# A nanobody against an Anaerolineae DUF952 protein

The starting design was a 126-residue nanobody (VHH) that set all three CDR loops against a DUF952 domain-containing protein from Anaerolineae. All structures and binding effects described here were computed, not measured.

Target sequence: MNIYHIVTAGTWREALEYGTYNADTLKNEGFIHCCTLTQIAGVKEMWFKGISDLLQLEIDPQLLSSDLKYEDSHQTGELFPHIYGPLNLDAVIKVTVCE

Starting design: EVQLVESGGGLVQAGDSLRLSCTASGRTLSRHYVAWFRQAPGKEREFVSVIFVIFGFTDYADSVRGRFSISADSAKNTVYLQMNSLKPEDTAVYYCAVNSYNGGKRTVLEGNYKHWGQGTQVTVSS

In silico complex, binder last:
């Protein structure tokens, strides 16, 4: 099943200029935070409320070059997909503006 | 196997416009970085412009920003470089190149491109 990541338009442009996406959390936590389709509305409300210029990246996990793990790193009782390494851009199959 | 064919070069006067085309066979261009580079006589090859169609991404070298425009027609598997307000310093062989990966530093570096066309000559007389 596809997974999703939310990023600002500015950060996404930087990734496109660089040629790969390296979220700050890779350095600080060791992985990129993602969510499933059913989790995305809650993630937007919890972490992105009131933030403009957001893009939603749809990622095909079969195209990832980095490891994918489902973990409950915040002890919420819910598993979230985490990408352990840089996100190769050819794994991104769709980009949508968040309203 | 990927083959790239550039066209649209020629001899023009300063201030004129030209449109270059890069048509690919063997691979769909829309999911790859496609760039134009140019090489003037006695100079190193330099970045001109890049597009990534499905992401709506474009970028330009400072020397051409505002004068050149890169675009694509995915149905024709073709990328265009519209060159307006041409100057004698734009005289060069223009190359189309495709990068089918993510990684490395900056998409402006020619070393990150694996497939190249044979080039098309643009000559701008004063």
């Amino acid at each position: 099943m596809n997974i999703y990541h939310i990023v600002t338009a500015g950060t996404w442009r930087e990734a496109l200029e660089y040629g790969t996406y390296n979220a700050d959390t890779l350095k600080n936590e060791g992985f990129i935070h993602c969510c499933t389709l059913t989790q995305i509305a809650g993630v937007k409300e919890m972490w992105f409320k009131g933030i403009s210029d957001l893009l939603q990246l749809e990622i095909d996990p079969q195209l990832l070059s980095s490891d994918l793990k489902y973990e409950d790193s915040h002890q919420t009782g819910e598993l979230f997909p985490h990408i352990y390494g840089p996100l190769n851009l050819d794994a991104v199959i769709k980009v949508t503006v968040c309203e | 196997e990927v083959q790239l064919v550039e066209s649209g070069g020629g001899l023009v006067q300063a201030g004129d416009s030209l449109r270059l085309s890069c048509t690919a066979s063997g691979r769909t261009l829309s999911r790859h970085y496609v760039a134009w580079f140019r090489q003037a006589p006695g100079k190193e090859r330099e970045f001109v412009s890049v597009i990534f169609v499905i992401f709506g991404f474009t970028d330009y070298a400072d020397s051409v920003r505002g004068r050149f425009s890169i675009s694509a027609d995915s149905a024709k598997n073709t990328v265009y470089l519209q060159m307006n307000s041409l100057k004698p310093e734009d005289t060069a062989v223009y190359y189309c190149a495709v990068n089918s990966y993510n990684g490395g530093k900056r998409t402006v570096l020619e070393g990150n491109y694996k497939h190249w066309g044979q080039g098309t000559q643009v000559t701008v007389s004063s």

Numbering runs sequentially along each chain and follows no antibody scheme.

CDR2 placed F55 in a hydrophobic patch formed by target W12, L16, V92 and V95, and laid F57 across target R13, L16 and E17 on one helix. Target R13 also hydrogen-bonded to the backbone of binder T58 and formed a salt bridge with binder D59, which sat near the like-charged target E17.

In CDR1, Y33 hydrogen-bonded to the backbone of target L16 and rested against L16 and G19, while R31 bonded to the backbone of target D90 and V92. In CDR3, R106 and T107 paired backbone to backbone with target Y18 and E17, respectively. Binder K105 leaned on target Y18, and binder N102 on target N88.

## CDR3 and the hydrophobic patch

Y101R was predicted to be neutral for binding relative to the starting design. The CDR3 tyrosine had made no lasting contact, whereas arginine lay against target D90, formed a salt bridge with it and hydrogen-bonded to the backbone of target L63. Binder T58 and K105 lost their contacts with target R13 and Y18, which may have offset the gain. The starting design remained the current lead.

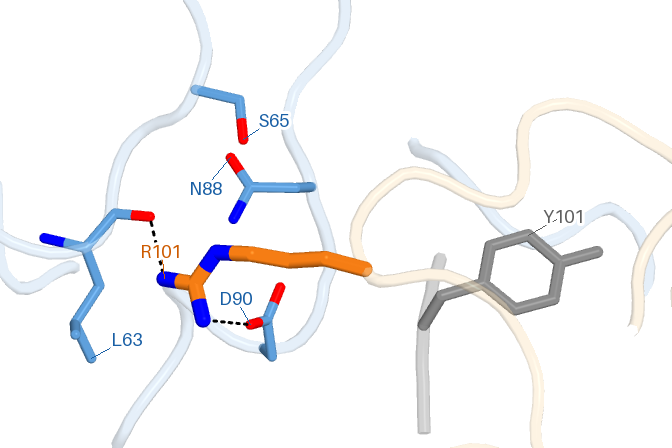
Y101R beside target L63, S65, N88 and D90, with the old side chain in gray, the new one in orange and target residues in blue. Each close-up shows one of several predicted models, with close polar atoms joined by dashes; the description keeps to bonds found in a majority of the models.

Variant R106P, modelled against the target, showed a loss in affinity. Binder R106 had shared a backbone hydrogen bond with target Y18, and the variant could not be placed reliably. Proline lacks an amide hydrogen and restricts the backbone, either of which could have disturbed that pairing. It was not kept.

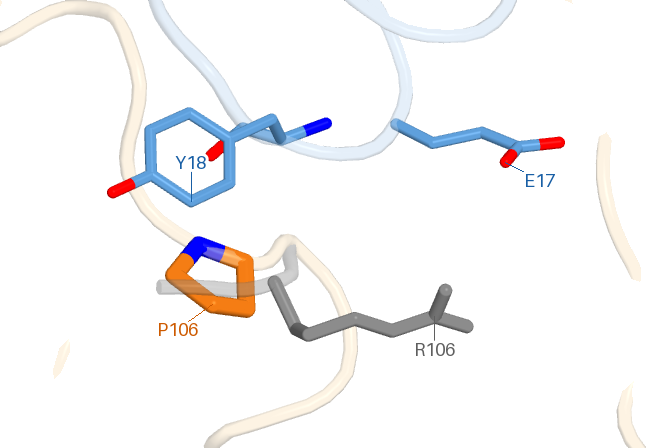
R106P laid onto the earlier design's pose, near target E17 and Y18.

Carrying F55L, N99R and Y101R, the nanobody was predicted to be a stronger binder than the current lead. L55 stayed against target W12, L16 and V92, exchanging V95 for L89. R99 touched target G19 and hydrogen-bonded to its backbone, where asparagine had had no stable partner, and R101 again reached target D90 and the L63 backbone. Binder F52 also settled against target L89 and D90, while Y33 stopped packing against target L16 but kept its hydrogen bond. No single substitution could be credited, and all three were carried forward.

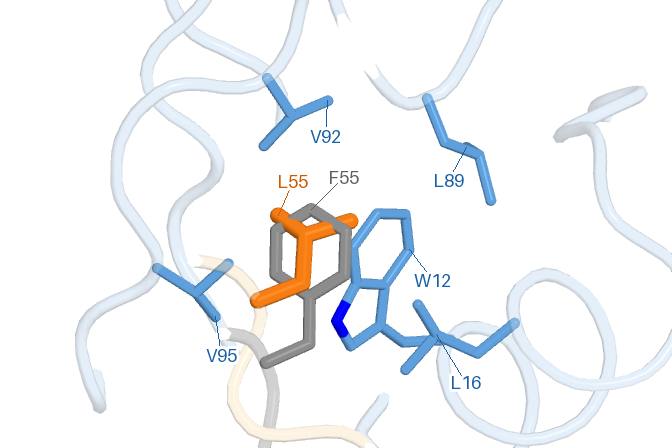
F55L among target W12, L16, L89, V92 and V95.

## The L16 helix and D90

With Y33F, the modelled association with the target deteriorated sharply. Binder Y33 had bonded to the backbone of target L16 and rested on G19 and L89, and the variant had no dependable pose. Phenylalanine lacks only the hydroxyl, which suggested that this hydrogen bond was an important anchor. Tyrosine stayed.

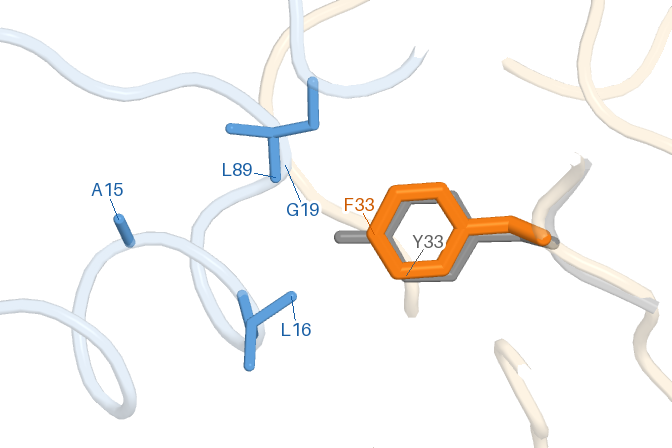
Y33F near target A15, L16, G19 and L89.

Introducing F57G gave much looser predicted binding. The CDR2 ring had covered target R13, L16 and E17, and without it the binder's position was uncertain. Even charged residues offer nonpolar stems for a ring to lie on; glycine probably forfeited that packing and may also have loosened the loop. The current lead was unchanged.

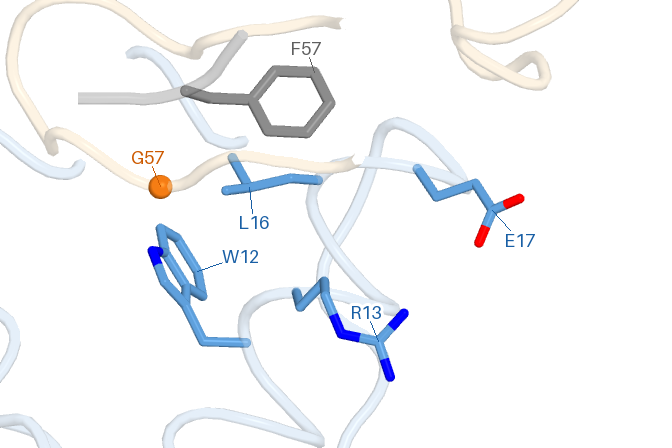
F57G near target W12, R13, L16 and E17.

The computed effect of R101E was unfavorable for binding. Arginine's salt bridge to target D90 and hydrogen bond to the L63 backbone gave way to a carboxylate close to D90. Since tyrosine and arginine had performed alike here, charge repulsion may have mattered more than the lost bonds. R101 was retained.

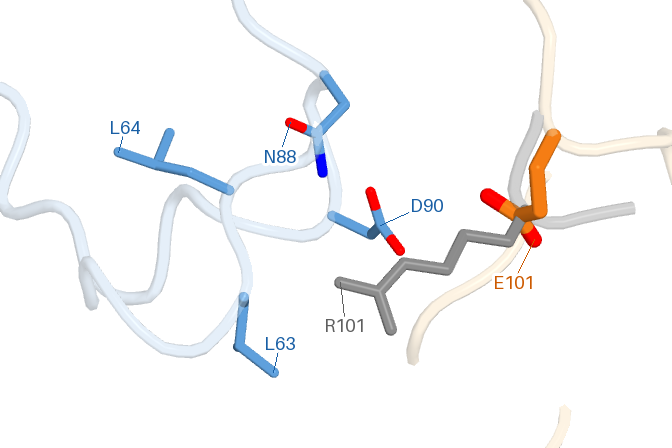
R101E near target L63, L64, N88 and D90.

## Around target E17, I93 and G19

Variant T107V, assessed against the target, showed a predicted gain in affinity. The CDR3 backbone kept its pairing with target E17, while threonine's additional hydrogen bond to that backbone was replaced by valine packing against E17. Binder F52 lost contact with target L89 and D90. The two side chains are similar in shape, so the site appeared to prefer a nonpolar group of this size. The variant became the current lead.

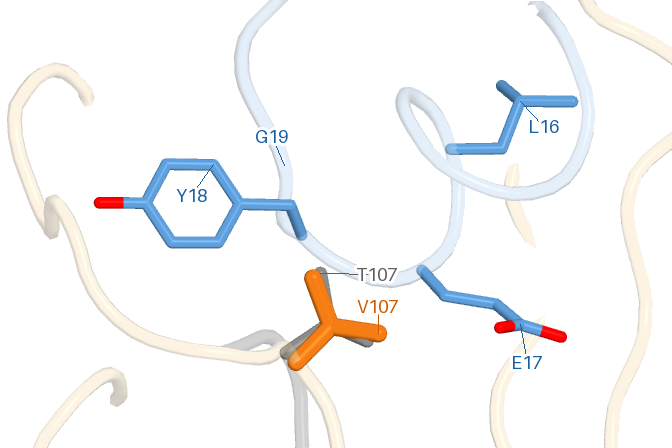
T107V beside target L16, E17, Y18 and G19.

Carrying I54S, the design was expected to bind more strongly than the current lead. The CDR2 isoleucine had only grazed target I93, and serine made no persistent contact, although binder F52 regained target L89. A small polar residue may suit a position with so little to bury, but its direct contacts did not explain the gain. S54 was carried forward.

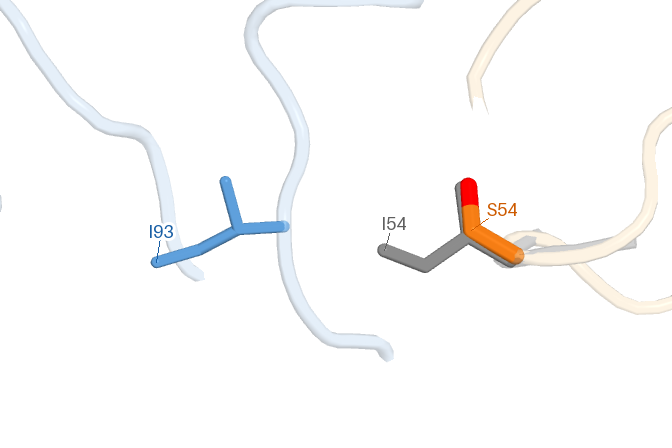
I54S near target I93.

With F57L, the predicted association weakened greatly. Phenylalanine had spanned target R13, L16 and E17, whereas the leucine variant found no convincing placement. Hydrophobicity alone therefore seemed insufficient, and the helix surface probably needed the broad, flat ring. F57 stayed.

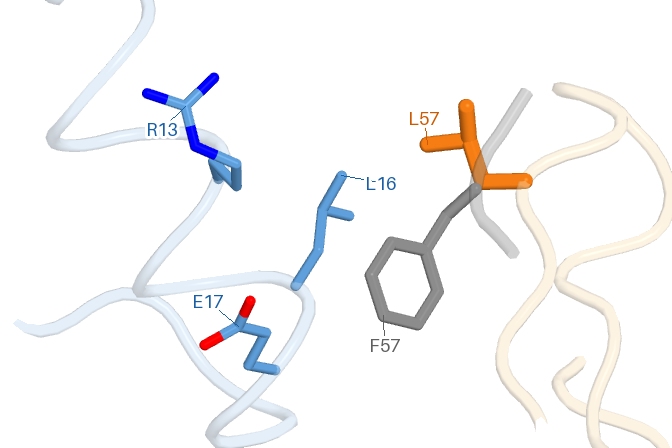
F57L near target R13, L16 and E17.

When R99K was introduced, computed binding held about steady. Lysine kept the positive charge but lost arginine's packing and backbone hydrogen bond at target G19, which suggested that those contacts contributed little. The current lead kept R99.

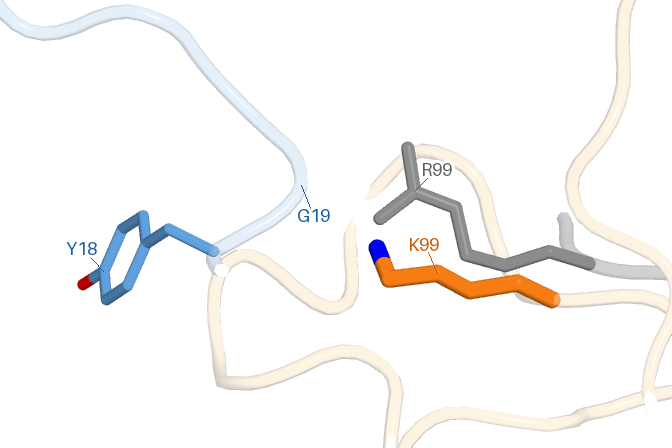
R99K near target Y18 and G19.

## CDR1 and CDR2 along the helix

Together, R31I, Y33G and F57S were predicted to be highly unfavorable for binding. Binder R31 had by then only brushed target L63, D90 and I93, but Y33 had held the target L16 backbone and F57 had covered the helix. The variant could not be positioned with confidence and was dropped. Losing both aromatic residues was a plausible cause, given the earlier single substitutions; the effect of R31I could not be separated.

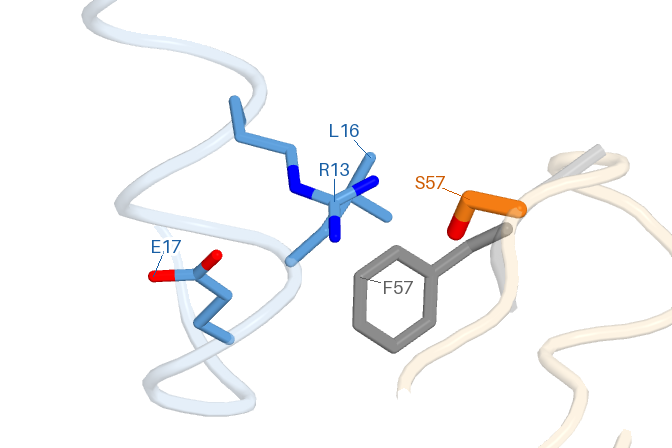
F57S laid onto the earlier design's pose, near target R13, L16 and E17.

The variant combining Y33L, T58I and D59N showed a large loss in modelled affinity. No reliable pose emerged to compare with the current lead, in which the binder's T58 backbone and D59 carboxylate both held target R13. Leucine could not supply tyrosine's hydrogen bond to target L16, and asparagine could not form a salt bridge, but the share of each substitution was unknown. None was kept.

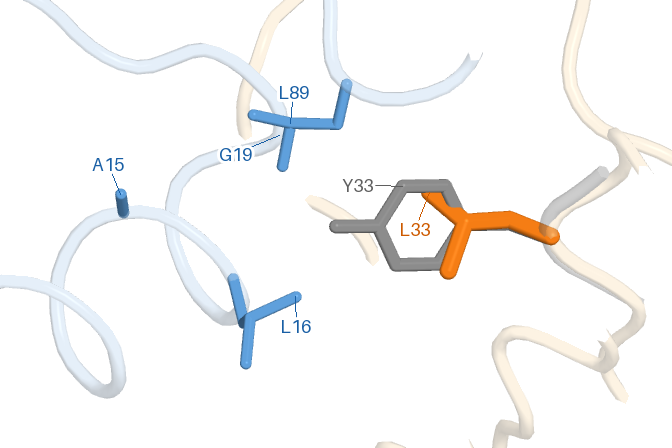
Y33L laid onto the earlier design's pose, near target A15, L16, G19 and L89.

Carrying Y33F, now alongside S54 and V107, the nanobody was predicted to be a far weaker binder than the current lead. This time a pose was resolved, with the ring against target G19 and L89. The hydrogen bond to the L16 backbone was absent, as was the salt bridge from binder D59 to target R13. Ring packing apparently could not replace the hydroxyl, and Y33 was retained.

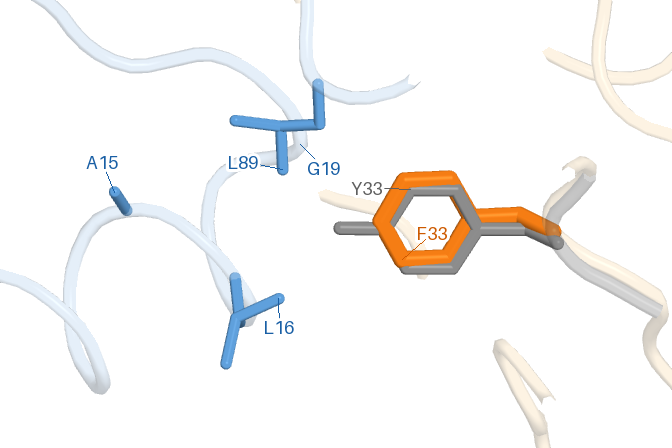
Y33F beside target A15, L16, G19 and L89.

## CDR3 and its neighbors at the helix end

With V107F, the computed association fell off steeply. Phenylalanine still touched target E17, but the backbone pairing with it was gone, along with the backbone hydrogen bonds from binder T58 to target R13 and binder G104 to target Y18. The ring was probably too bulky to let the chains sit close together. V107 stayed.

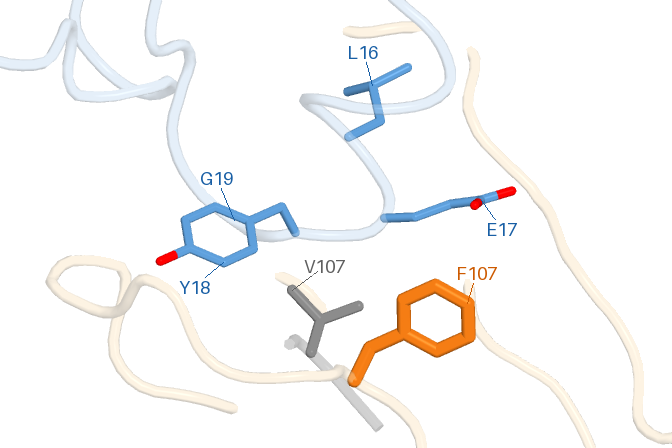
V107F beside target L16, E17, Y18 and G19.

Introducing N102G left predicted binding much as it was. Although this CDR3 asparagine had touched target N88 in the starting design, it had no regular partner in the current lead, and neither did glycine. The side chain seemed dispensable, but the substitution was not adopted.

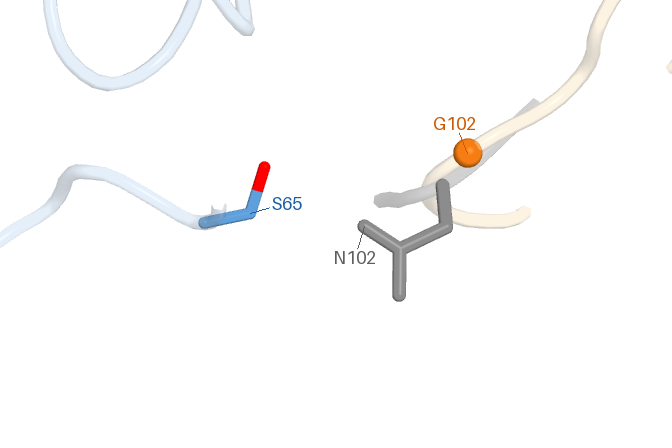
N102G near target S65.

The modelled effect of G104P was neutral for binding. Proline gave up glycine's backbone hydrogen bond to target Y18, while neighboring binder K105 came to rest on Y18, possibly compensating. The current lead kept G104.

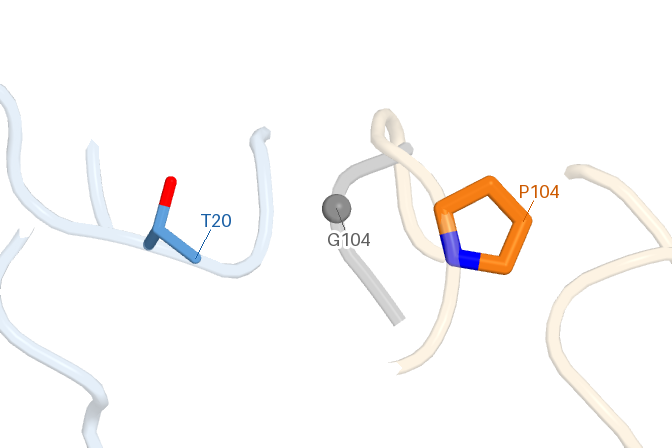
G104P near target T20.

The variant with Y33Q, L55I and R106N showed a large predicted loss in affinity. Binder Y33 had bonded to the target L16 backbone, L55 had occupied the hydrophobic patch, and R106 had only skimmed target E17 and Y18. The new contacts were unknown because the pose was uncertain. Removing Y33 fitted the earlier losses, though isoleucine's different branching or the change at 106 could have contributed. The variant was discarded.

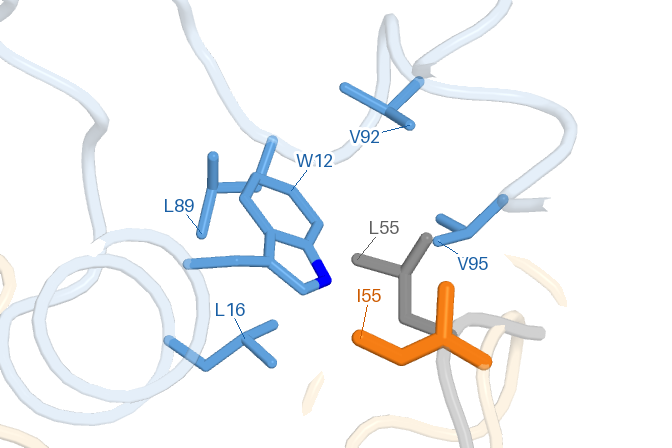
L55I laid onto the earlier design's pose, among target W12, L16, L89, V92 and V95.

## The whole interface

The best design overall carried I54S, F55L, N99R, Y101R and T107V. It was predicted to bind far better than the starting design, with moderate confidence in the modelled interface.

Final design: EVQLVESGGGLVQAGDSLRLSCTASGRTLSRHYVAWFRQAPGKEREFVSVIFVSLGFTDYADSVRGRFSISADSAKNTVYLQMNSLKPEDTAVYYCAVRSRNGGKRVVLEGNYKHWGQGTQVTVSS

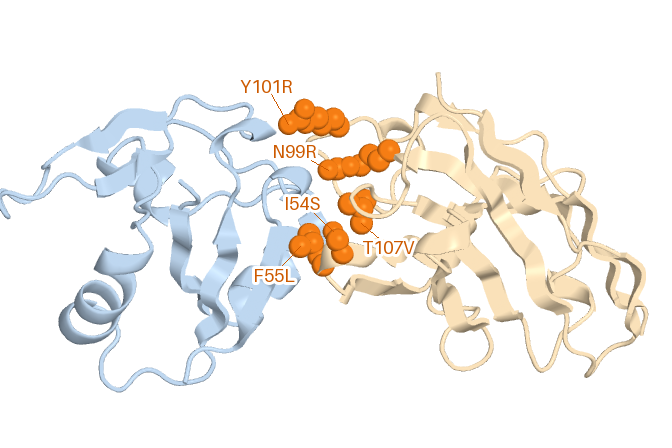
The final complex, with the target in pale blue, the binder in pale orange and side chains that differ from the start as orange spheres.

The predictions favored a binder anchored on the target's W12–Y18 helix. The clearest preferences were tyrosine at binder position 33, with its hydroxyl available to the target L16 backbone, and phenylalanine at 57, lying across target R13, L16 and E17. Position 107 favored a compact nonpolar valine that preserved the backbone pairing with target E17, and position 54 favored serine over isoleucine.

Binder L55 and F52 covered the adjoining patch around target L89, while D59 and R101 complemented the charges of target R13 and D90, although the individual benefit of these residues was less certain. Binder positions 99, 102 and 104 tolerated the single substitutions tried. The predictions argued against removing the hydroxyl at 33 or the ring at 57, placing an acidic residue at 101, putting proline at 106, or crowding 107 with an aromatic side chain.